Designing an antibody Fv against fission yeast cofilin

The target is cofilin, an actin-binding protein, from Schizosaccharomyces pombe: MSFSGVKVSPECLEAFQELKLGKSLRYVVFKMNDTKTEIVVEKKSTDKDFDTFLGDLPEKDCRYAIYDFEFNLGEGVRNKIIFISWSPDVAPIKSKMVYSSSKDTLRRAFTGIGTDIQATDFSEVAYETVLEKVTRK

The starting Fv: VH: QVQLVQSGAEVKKPGASVKVSCKAFGYTAKRYDYHWVRQAPGQGLEWVGWIQASNGNTRYAQKFQGRVTMTRDTSISTAYMELSRLRSDDTAVYYCARPKRGLARFPASWGQGTMVTVSS VL: DIQMTQSPSSVSASVGDRVTIACQASQYIIILLNWYQQRPGKAPQLLIYANSNLESGVPSRFSGSGSGTDFTLTINSLQPEDFATYYCQQLISKTLTFGGGTKLEIK

Backbone model:
Amino acid sequence: MSFSGVKVSPECLEAFQELKLGKSLRYVVFKMNDTKTEIVVEKKSTDKDFDTFLGDLPEKDCRYAIYDFEFNLGEGVRNKIIFISWSPDVAPIKSKMVYSSSKDTLRRAFTGIGTDIQATDFSEVAYETVLEKVTRK
Amino acid sequence: QVQLVQSGAEVKKPGASVKVSCKAFGYTAKRYDYHWVRQAPGQGLEWVGWIQASNGNTRYAQKFQGRVTMTRDTSISTAYMELSRLRSDDTAVYYCARPKRGLARFPASWGQGTMVTVSS
Amino acid sequence: DIQMTQSPSSVSASVGDRVTIACQASQYIIILLNWYQQRPGKAPQLLIYANSNLESGVPSRFSGSGSGTDFTLTINSLQPEDFATYYCQQLISKTLTFGGGTKLEIK
């Protein structure tokens, strides 16, 4: 059984490389195009405010995102790129199914990501929750 | 930008109940919880509980379990805390508080406080 | 429940002094600790979140340090408006707990 059919637009990979290597982007939000045949970039941002990022995740629909998470445990500033699959419980069932089945297609294109987060509500992507996950082990 | 306005001071007798309201102004109330924290005169801060605005789920500090009920009305962006079987040691200022965007689990914006006095 | 122990309970200091306030958690909380300032008769205000991040509008003379279980709030060059009570609060559990507070008084 094949899950092929959803493509990753070239802009998604370009945005990932810009975030990973350019050090100016803080996050990128991805969505399906209207026909749900391609994953596209919805937004790129340099805004350091984590709350601004959470504000770009829709309450009633799915998204993917990458975030360059910055933290300091007393040994200097550390950064980890996290991958977020945003799938709120109230999102349309068809949207949740398409995003769930297409996640690996996008995720595999992003090499060097150290932390994956699956979230159905904002508590699962809150600053404290992300910090716990990026600092585990 | 989030502003929380609480109902006015209350004077109650032991055994009565009190219901304090907290109305939120600003960006979406549905994303964040309401916390309730109290402070007896001359004392520190004591967490009472929280309610999730989106679904109405609650969690109460064990000390208040069975005496406190938290509710909300999303249509008017208002949360309520009701404390029953009041005792004199429930005399305190009761604050509501909400996270700011990005700090989704803990209080950042606070209401002005509601003084509840319990005396015989 | 995670217990938060603040010390000292009060401190007297003069304008211009450097003051440190300690907060200890009963278990490991990473850096998930907030500091609040409460002026007399006012609601608490968020000062520092996640140990070392200053809330918008908070002067740079305030700083937070530590990790794990031991945390410190430092105020460099104390100003008249800094005489208040300070509370720490842990963020790692959904049942919030505050420290007992440290009252900073003018000498």

The site is largely helical and acidic, with Asp51, Glu128 and Glu132 near the hydrophobic surfaces of Leu73, Tyr127 and Leu131. At the start, VH Arg101 and VH Arg105 form salt bridges with Asp51 and Glu132 respectively, while VL Ile31 and VL Leu32 rest against Leu131.

Binder residues are marked VH or VL, and unmarked residues are cofilin's. Numbering runs sequentially along each chain and follows no antibody scheme. Every structure and binding outcome here comes from computation, not measurement. Each trial modifies the best design so far, called the current lead, and is compared with it.

1. VH arginine 31, in CDR-H1, is mutated to histidine. The arginine only grazes Phe122. With this mutation, the complex is predicted to stay about as strong as before. The pose shifts, and the histidine hydrogen bonds to Glu59. Salt bridges appear elsewhere, but the one from VH Arg101 to Asp51 is lost, so gains and losses may cancel. The starting design remains the current lead.

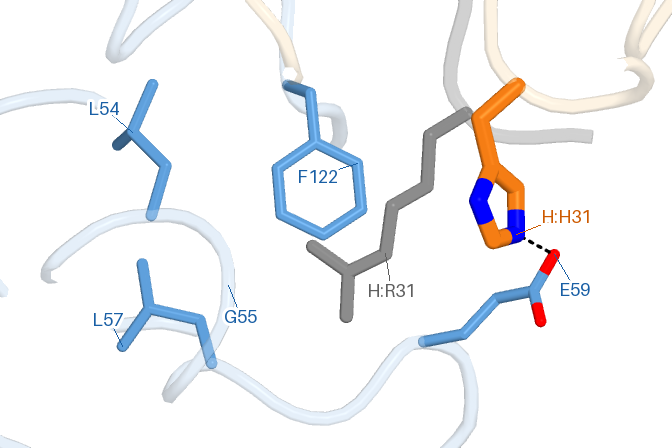
VH arginine 31 (gray) to histidine (orange), with cofilin residues including Glu59 and Phe122 in blue. The close-ups each come from a single predicted structure, whose polar contacts are dashed; a bond that most other predictions lack is treated as absent in the text.

2. This trial combines VH arginine 105 to lysine, in CDR-H3, with VL leucine 91 to lysine, in CDR-L3. The arginine contacts Glu128 and pairs with Glu132, while the leucine scarcely reaches Glu128. Flag the pair as making little difference to predicted affinity; neither is kept. No reliable pose emerges, so the contacts cannot tell us why extra positive charge brings no gain at an acidic site.

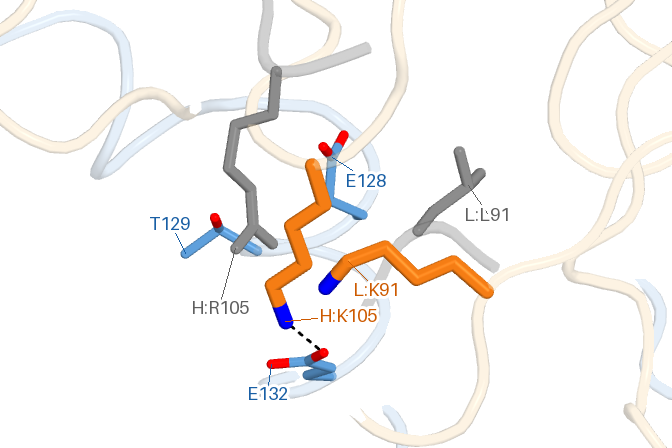
VH arginine 105 to lysine and VL leucine 91 to lysine, with Glu128, Thr129 and Glu132.

3. VH arginine 31, with its faint contact to Phe122, is mutated to asparagine. Think of this as neutral for predicted binding, leaving the current lead unchanged. The pose is uncertain, but two tolerated replacements suggest that the arginine contributes little in the starting design.

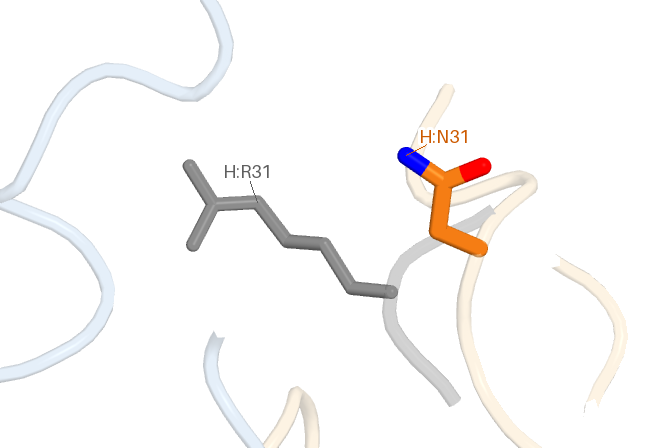
VH arginine 31 to asparagine, with the old binder overlaid on the new pose and no cofilin residue near enough to draw.

4. Two neighbours in CDR-H3 change: VH leucine 103 to tyrosine and VH alanine 104 to serine. Both old residues brush Glu128, and the alanine also skims Ala126. Owing to these mutations, the modelled complex strengthens greatly, and this variant becomes the current lead. In a shifted pose, the tyrosine lies against Tyr127 and Glu128, while the serine meets Ser123 and hydrogen bonds to Glu128 through its backbone. VH Arg31 gains a salt bridge to Asp51. The loop probably seats more snugly, though neither mutation can be credited alone.

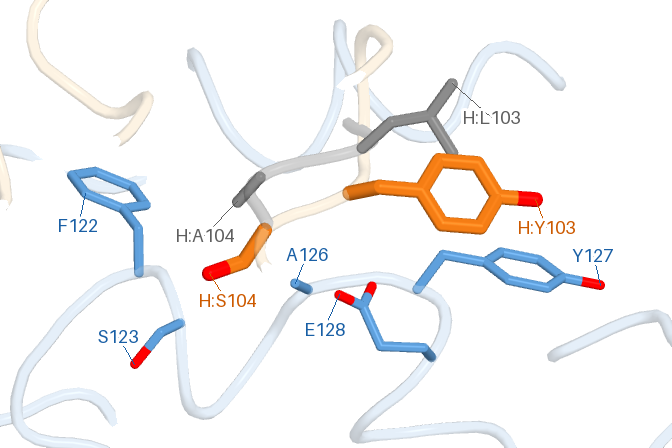
VH leucine 103 to tyrosine and VH alanine 104 to serine, with Ser123, Ala126, Tyr127 and Glu128.

5. VH serine 104, which touches Ser123 and bonds to Glu128, is mutated to histidine. Flag this as a probable loss of predicted affinity; it is not kept. The histidine contacts Tyr127 and hydrogen bonds to Glu128, but VH Tyr103 trades Glu128 for Phe50 and Asp51, and VH Gly102 loses its backbone bond to Tyr127. The ring seems to fit only by displacing its neighbours.

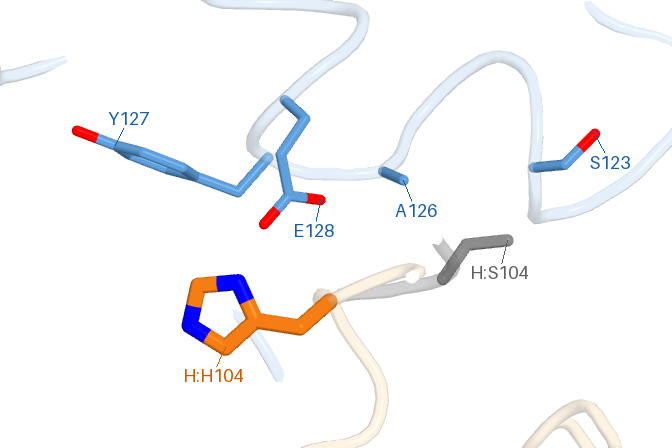
VH serine 104 to histidine, with Ser123, Ala126, Tyr127 and Glu128.

6. VH serine 104 to histidine is now paired with VL leucine 32 to lysine, in CDR-L1. The serine contacts Ser123 and Glu128, and the leucine lies against Glu128 and Leu131. Think of the pair as a large downgrade to predicted binding, so the current lead stands. No dependable pose is available. Since the histidine alone fares less badly, the lysine likely adds harm, perhaps by putting a charge against hydrophobic Leu131.

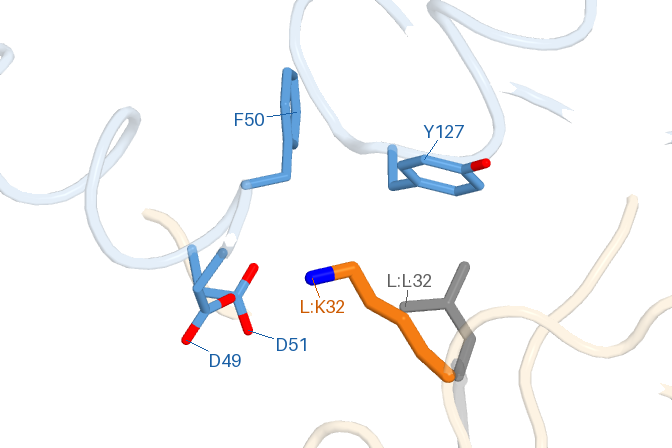
VL leucine 32 to lysine, with the old binder overlaid on the new pose and Asp49, Phe50, Asp51 and Tyr127 drawn.

7. VH serine 104, beside Ser123 and Glu128, is mutated to arginine. Owing to this mutation, the predicted complex weakens sharply, and the serine stays. The pose shifts and the new arginine pairs with Asp51, while VH Arg31 and VH Arg101 both lose their salt bridges to it. As with histidine, a bulky side chain here appears to disturb the loop. A new salt bridge must be weighed against those it displaces.

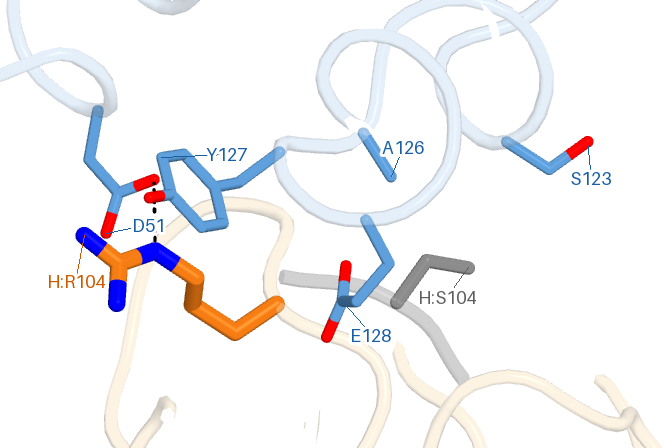
VH serine 104 to arginine, with Asp51, Ser123, Tyr127 and Glu128.

8. VH glutamine 52, which rests against Asp121 from CDR-H2, is mutated to asparagine. Flag this as leaving predicted affinity about the same. The shorter amide hydrogen bonds to Asp121, as does VH Asn55. These bonds look favorable but bring no clear gain in this background, and the current lead keeps its glutamine.

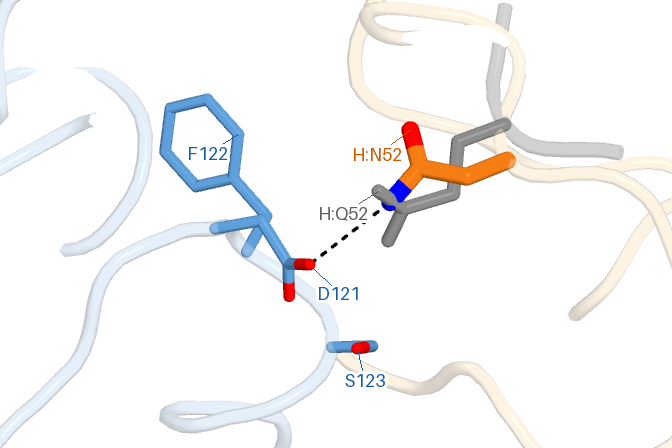
VH glutamine 52 to asparagine, with Asp121, Phe122 and Ser123.

9. VH tyrosine 103 to tryptophan comes with VL lysine 94 to asparagine, in CDR-L3. The tyrosine lies on Tyr127 and Glu128, and the lysine just reaches Glu124. Think of these as a downgrade to expected binding; neither is kept. The tryptophan contacts Phe50, Asp51 and Tyr127, while the asparagine only skims Ser123 and Thr129. VH Arg101 loses its salt bridge to Asp51, and VH Gly102 its bond to Tyr127. The larger ring may push the loop out of register, although its effect is not isolated.

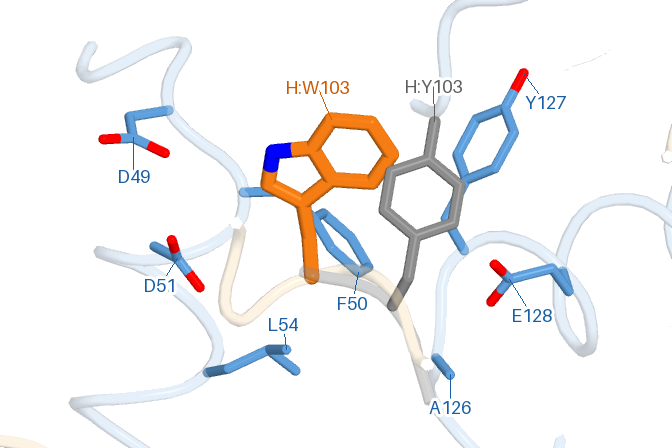
VH tyrosine 103 to tryptophan, with Phe50, Asp51, Tyr127 and Glu128.

10. VH arginine 105 is mutated to phenylalanine. The arginine pairs with Glu132, hydrogen bonds to Thr129, and meets Glu128 through both packing and a backbone bond. Owing to this mutation, the modelled complex strengthens, giving a new current lead. The phenylalanine keeps only the backbone bond, but VL Ser93 gains a backbone bond to Glu132 and VL Lys94 now bonds to Ser123. The benefit may be indirect, with VL settling better against cofilin. Even on an acidic surface, a salt bridge can be dispensable.

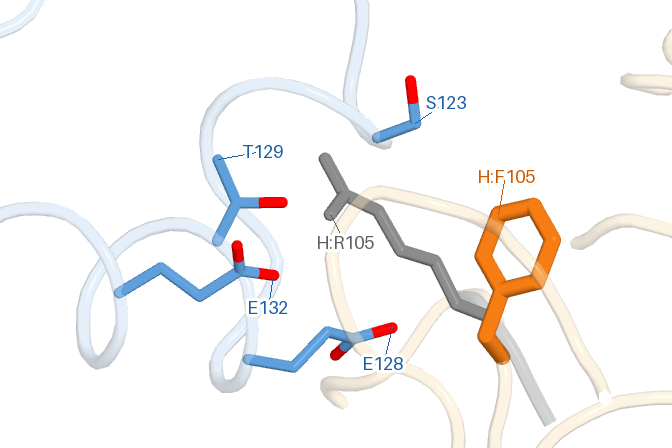
VH arginine 105 to phenylalanine, with Ser123, Glu128, Thr129 and Glu132.

11. VH glutamine 52 to asparagine is tried with VH Phe105 in place, the glutamine still resting on Asp121. Flag this as a predicted affinity gain, carried into the current lead. VH Asn52 and VH Asn55 hydrogen bond to Asp121, and such amide donors suit a carboxylate. The same bonds form in trial 8, so they do not explain the different outcome. A mutation's value apparently depends on its background.

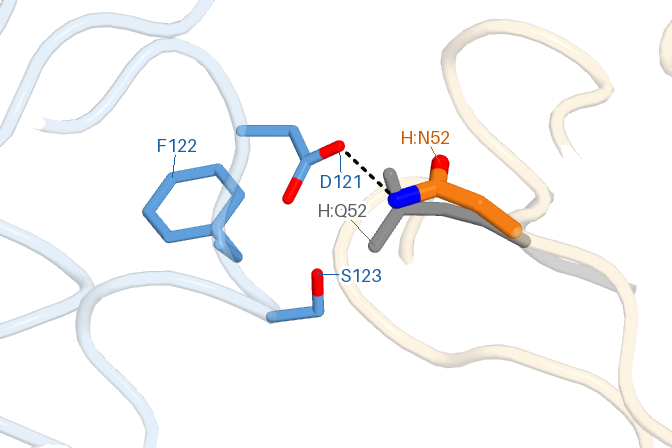
VH glutamine 52 to asparagine, shown beside Asp121, Phe122 and Ser123.

12. VH alanine 29, a CDR-H1 residue with no stable contact to cofilin, is mutated to serine. Think of this as neutral for computed binding; the alanine stays. Although VH Tyr32 gains contact with Asp51, the serine finds no steady partner on the target, which probably explains the indifference.

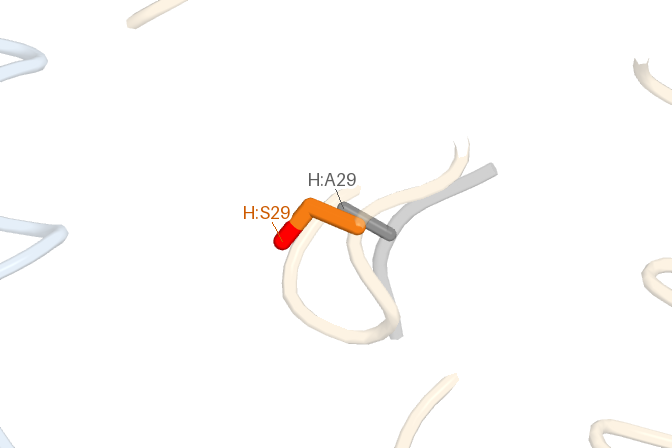
VH alanine 29 to serine, with no cofilin residue near enough to draw.

13. VH lysine 30 to threonine, in CDR-H1, is combined with VL asparagine 51 to alanine, in CDR-L2. The lysine leans on Glu59, and the asparagine has no lasting target contact. Owing to the pair, the predicted complex strengthens, and both enter the current lead. The threonine hydrogen bonds to Glu59, while the alanine remains out of steady contact. VH Tyr32 gains packing with Asp51, and VL Leu32 loses it with Glu132. A short hydroxyl donor plausibly suits Glu59, but either mutation could contribute.

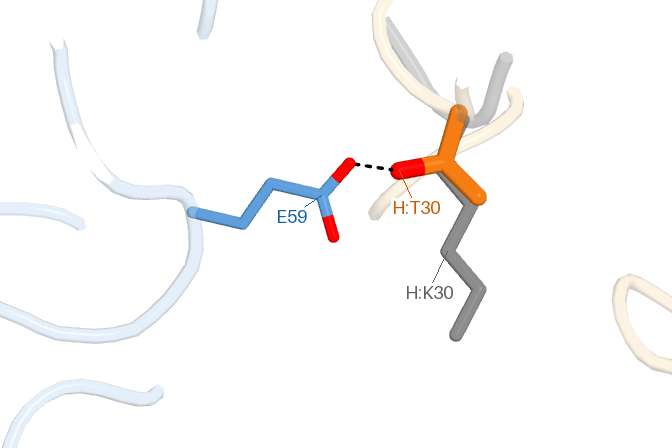
VH lysine 30 to threonine, with Glu59.

14. VH glycine 102, in CDR-H3, is mutated to serine. The glycine backbone hydrogen bonds to Asp51 and to the backbone of Tyr127. Flag this as a large loss of predicted affinity; the glycine stays. The serine makes neither bond and hardly reaches Asp51, and VH Arg101 loses its salt bridge there. The loop may need glycine's small size or its unusual backbone freedom.

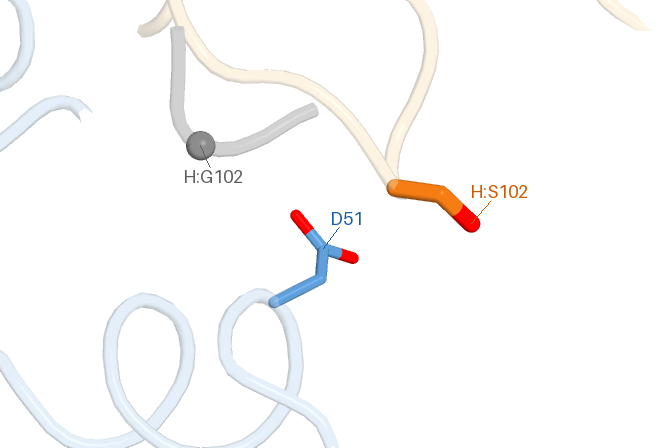
VH glycine 102 to serine, with the old binder overlaid on the new pose and Asp51 drawn.

15. VH glycine 102 to serine is joined by VH serine 104 to glutamine. The glycine links Asp51 and Tyr127, and the old serine contacts Ser123 and Glu128. Think of the combination as a steep downgrade to predicted binding, leaving the current lead in place. Here both positions keep their backbone bonds and add packing, but VH Thr30 loses its bond to Glu59 and VH Arg31 its salt bridge to Asp51. Making room in CDR-H3 may cost contacts in CDR-H1. Replacing the glycine is already costly alone, so the glutamine's share is unclear.

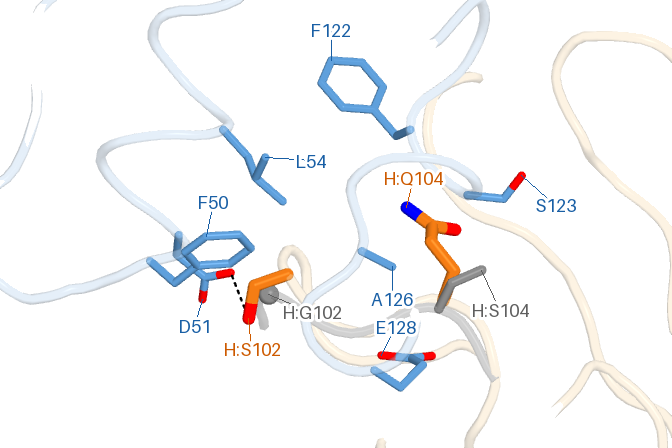
VH glycine 102 to serine and VH serine 104 to glutamine, with Phe50, Asp51, Phe122, Ser123 and Glu128.

16. VH arginine 31 to tyrosine is paired with VL isoleucine 30 to leucine, in CDR-L1. The arginine pairs with Asp51 and lies against Leu54 and Phe122, while the isoleucine touches Leu73, Leu131 and Glu132. Owing to these mutations, the modelled complex weakens, and neither is kept. Both new residues retain the packing, but the salt bridge disappears and VH Tyr32 also lets go of Asp51. Lost charge is a plausible cause, though not isolated. Trials 1 and 3 fit this reading, since there the arginine has no such bridge to lose.

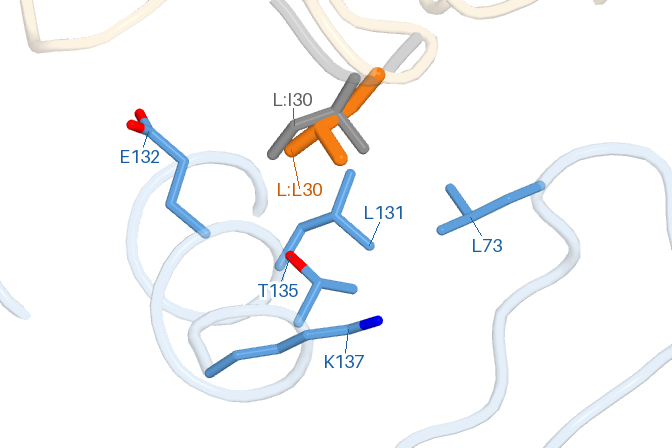
VL isoleucine 30 to leucine, with Leu73, Leu131, Glu132 and Thr135.

The best design overall comes from trial 13. It carries VH Thr30, VH Asn52, VH Tyr103, VH Ser104, VH Phe105 and VL Ala51, has a confidently modelled interface, and is predicted to bind far better than the start.

Its sequence: VH: QVQLVQSGAEVKKPGASVKVSCKAFGYTATRYDYHWVRQAPGQGLEWVGWINASNGNTRYAQKFQGRVTMTRDTSISTAYMELSRLRSDDTAVYYCARPKRGYSFFPASWGQGTMVTVSS VL: DIQMTQSPSSVSASVGDRVTIACQASQYIIILLNWYQQRPGKAPQLLIYAASNLESGVPSRFSGSGSGTDFTLTINSLQPEDFATYYCQQLISKTLTFGGGTKLEIK

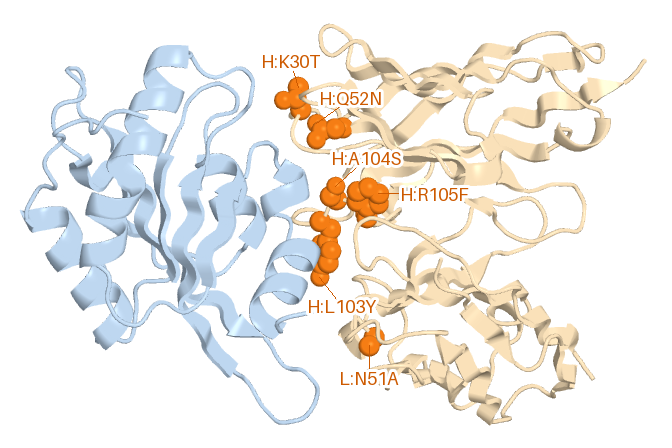
The whole final complex, with cofilin pale blue, the Fv pale orange, and side chains that differ from the start as orange spheres.

What does cofilin want from a binder? The predictions favor a closely fitted CDR-H3 spanning Asp51, Tyr127 and Glu128: arginine at VH 101, glycine at VH 102, tyrosine at VH 103 together with a small serine at VH 104, and phenylalanine over arginine at VH 105.

Around that loop, they favor well-placed partners for the carboxylates. VH Arg31 and VH Tyr32 meet Asp51, VH Thr30 meets Glu59, VH Asn52 and VH Asn55 meet Asp121, and VL Ser93 meets Glu132. Aliphatic side chains at VL 30 to 32 cover the patch formed by Leu73 and Leu131.

The predictions argue against replacing VH Gly102 or adding bulk at VH 104 and, less directly, against tryptophan at VH 103 or lysine at VL 32. Although the site is acidic, they favor preserving the network around Asp51 over simply adding positive charge.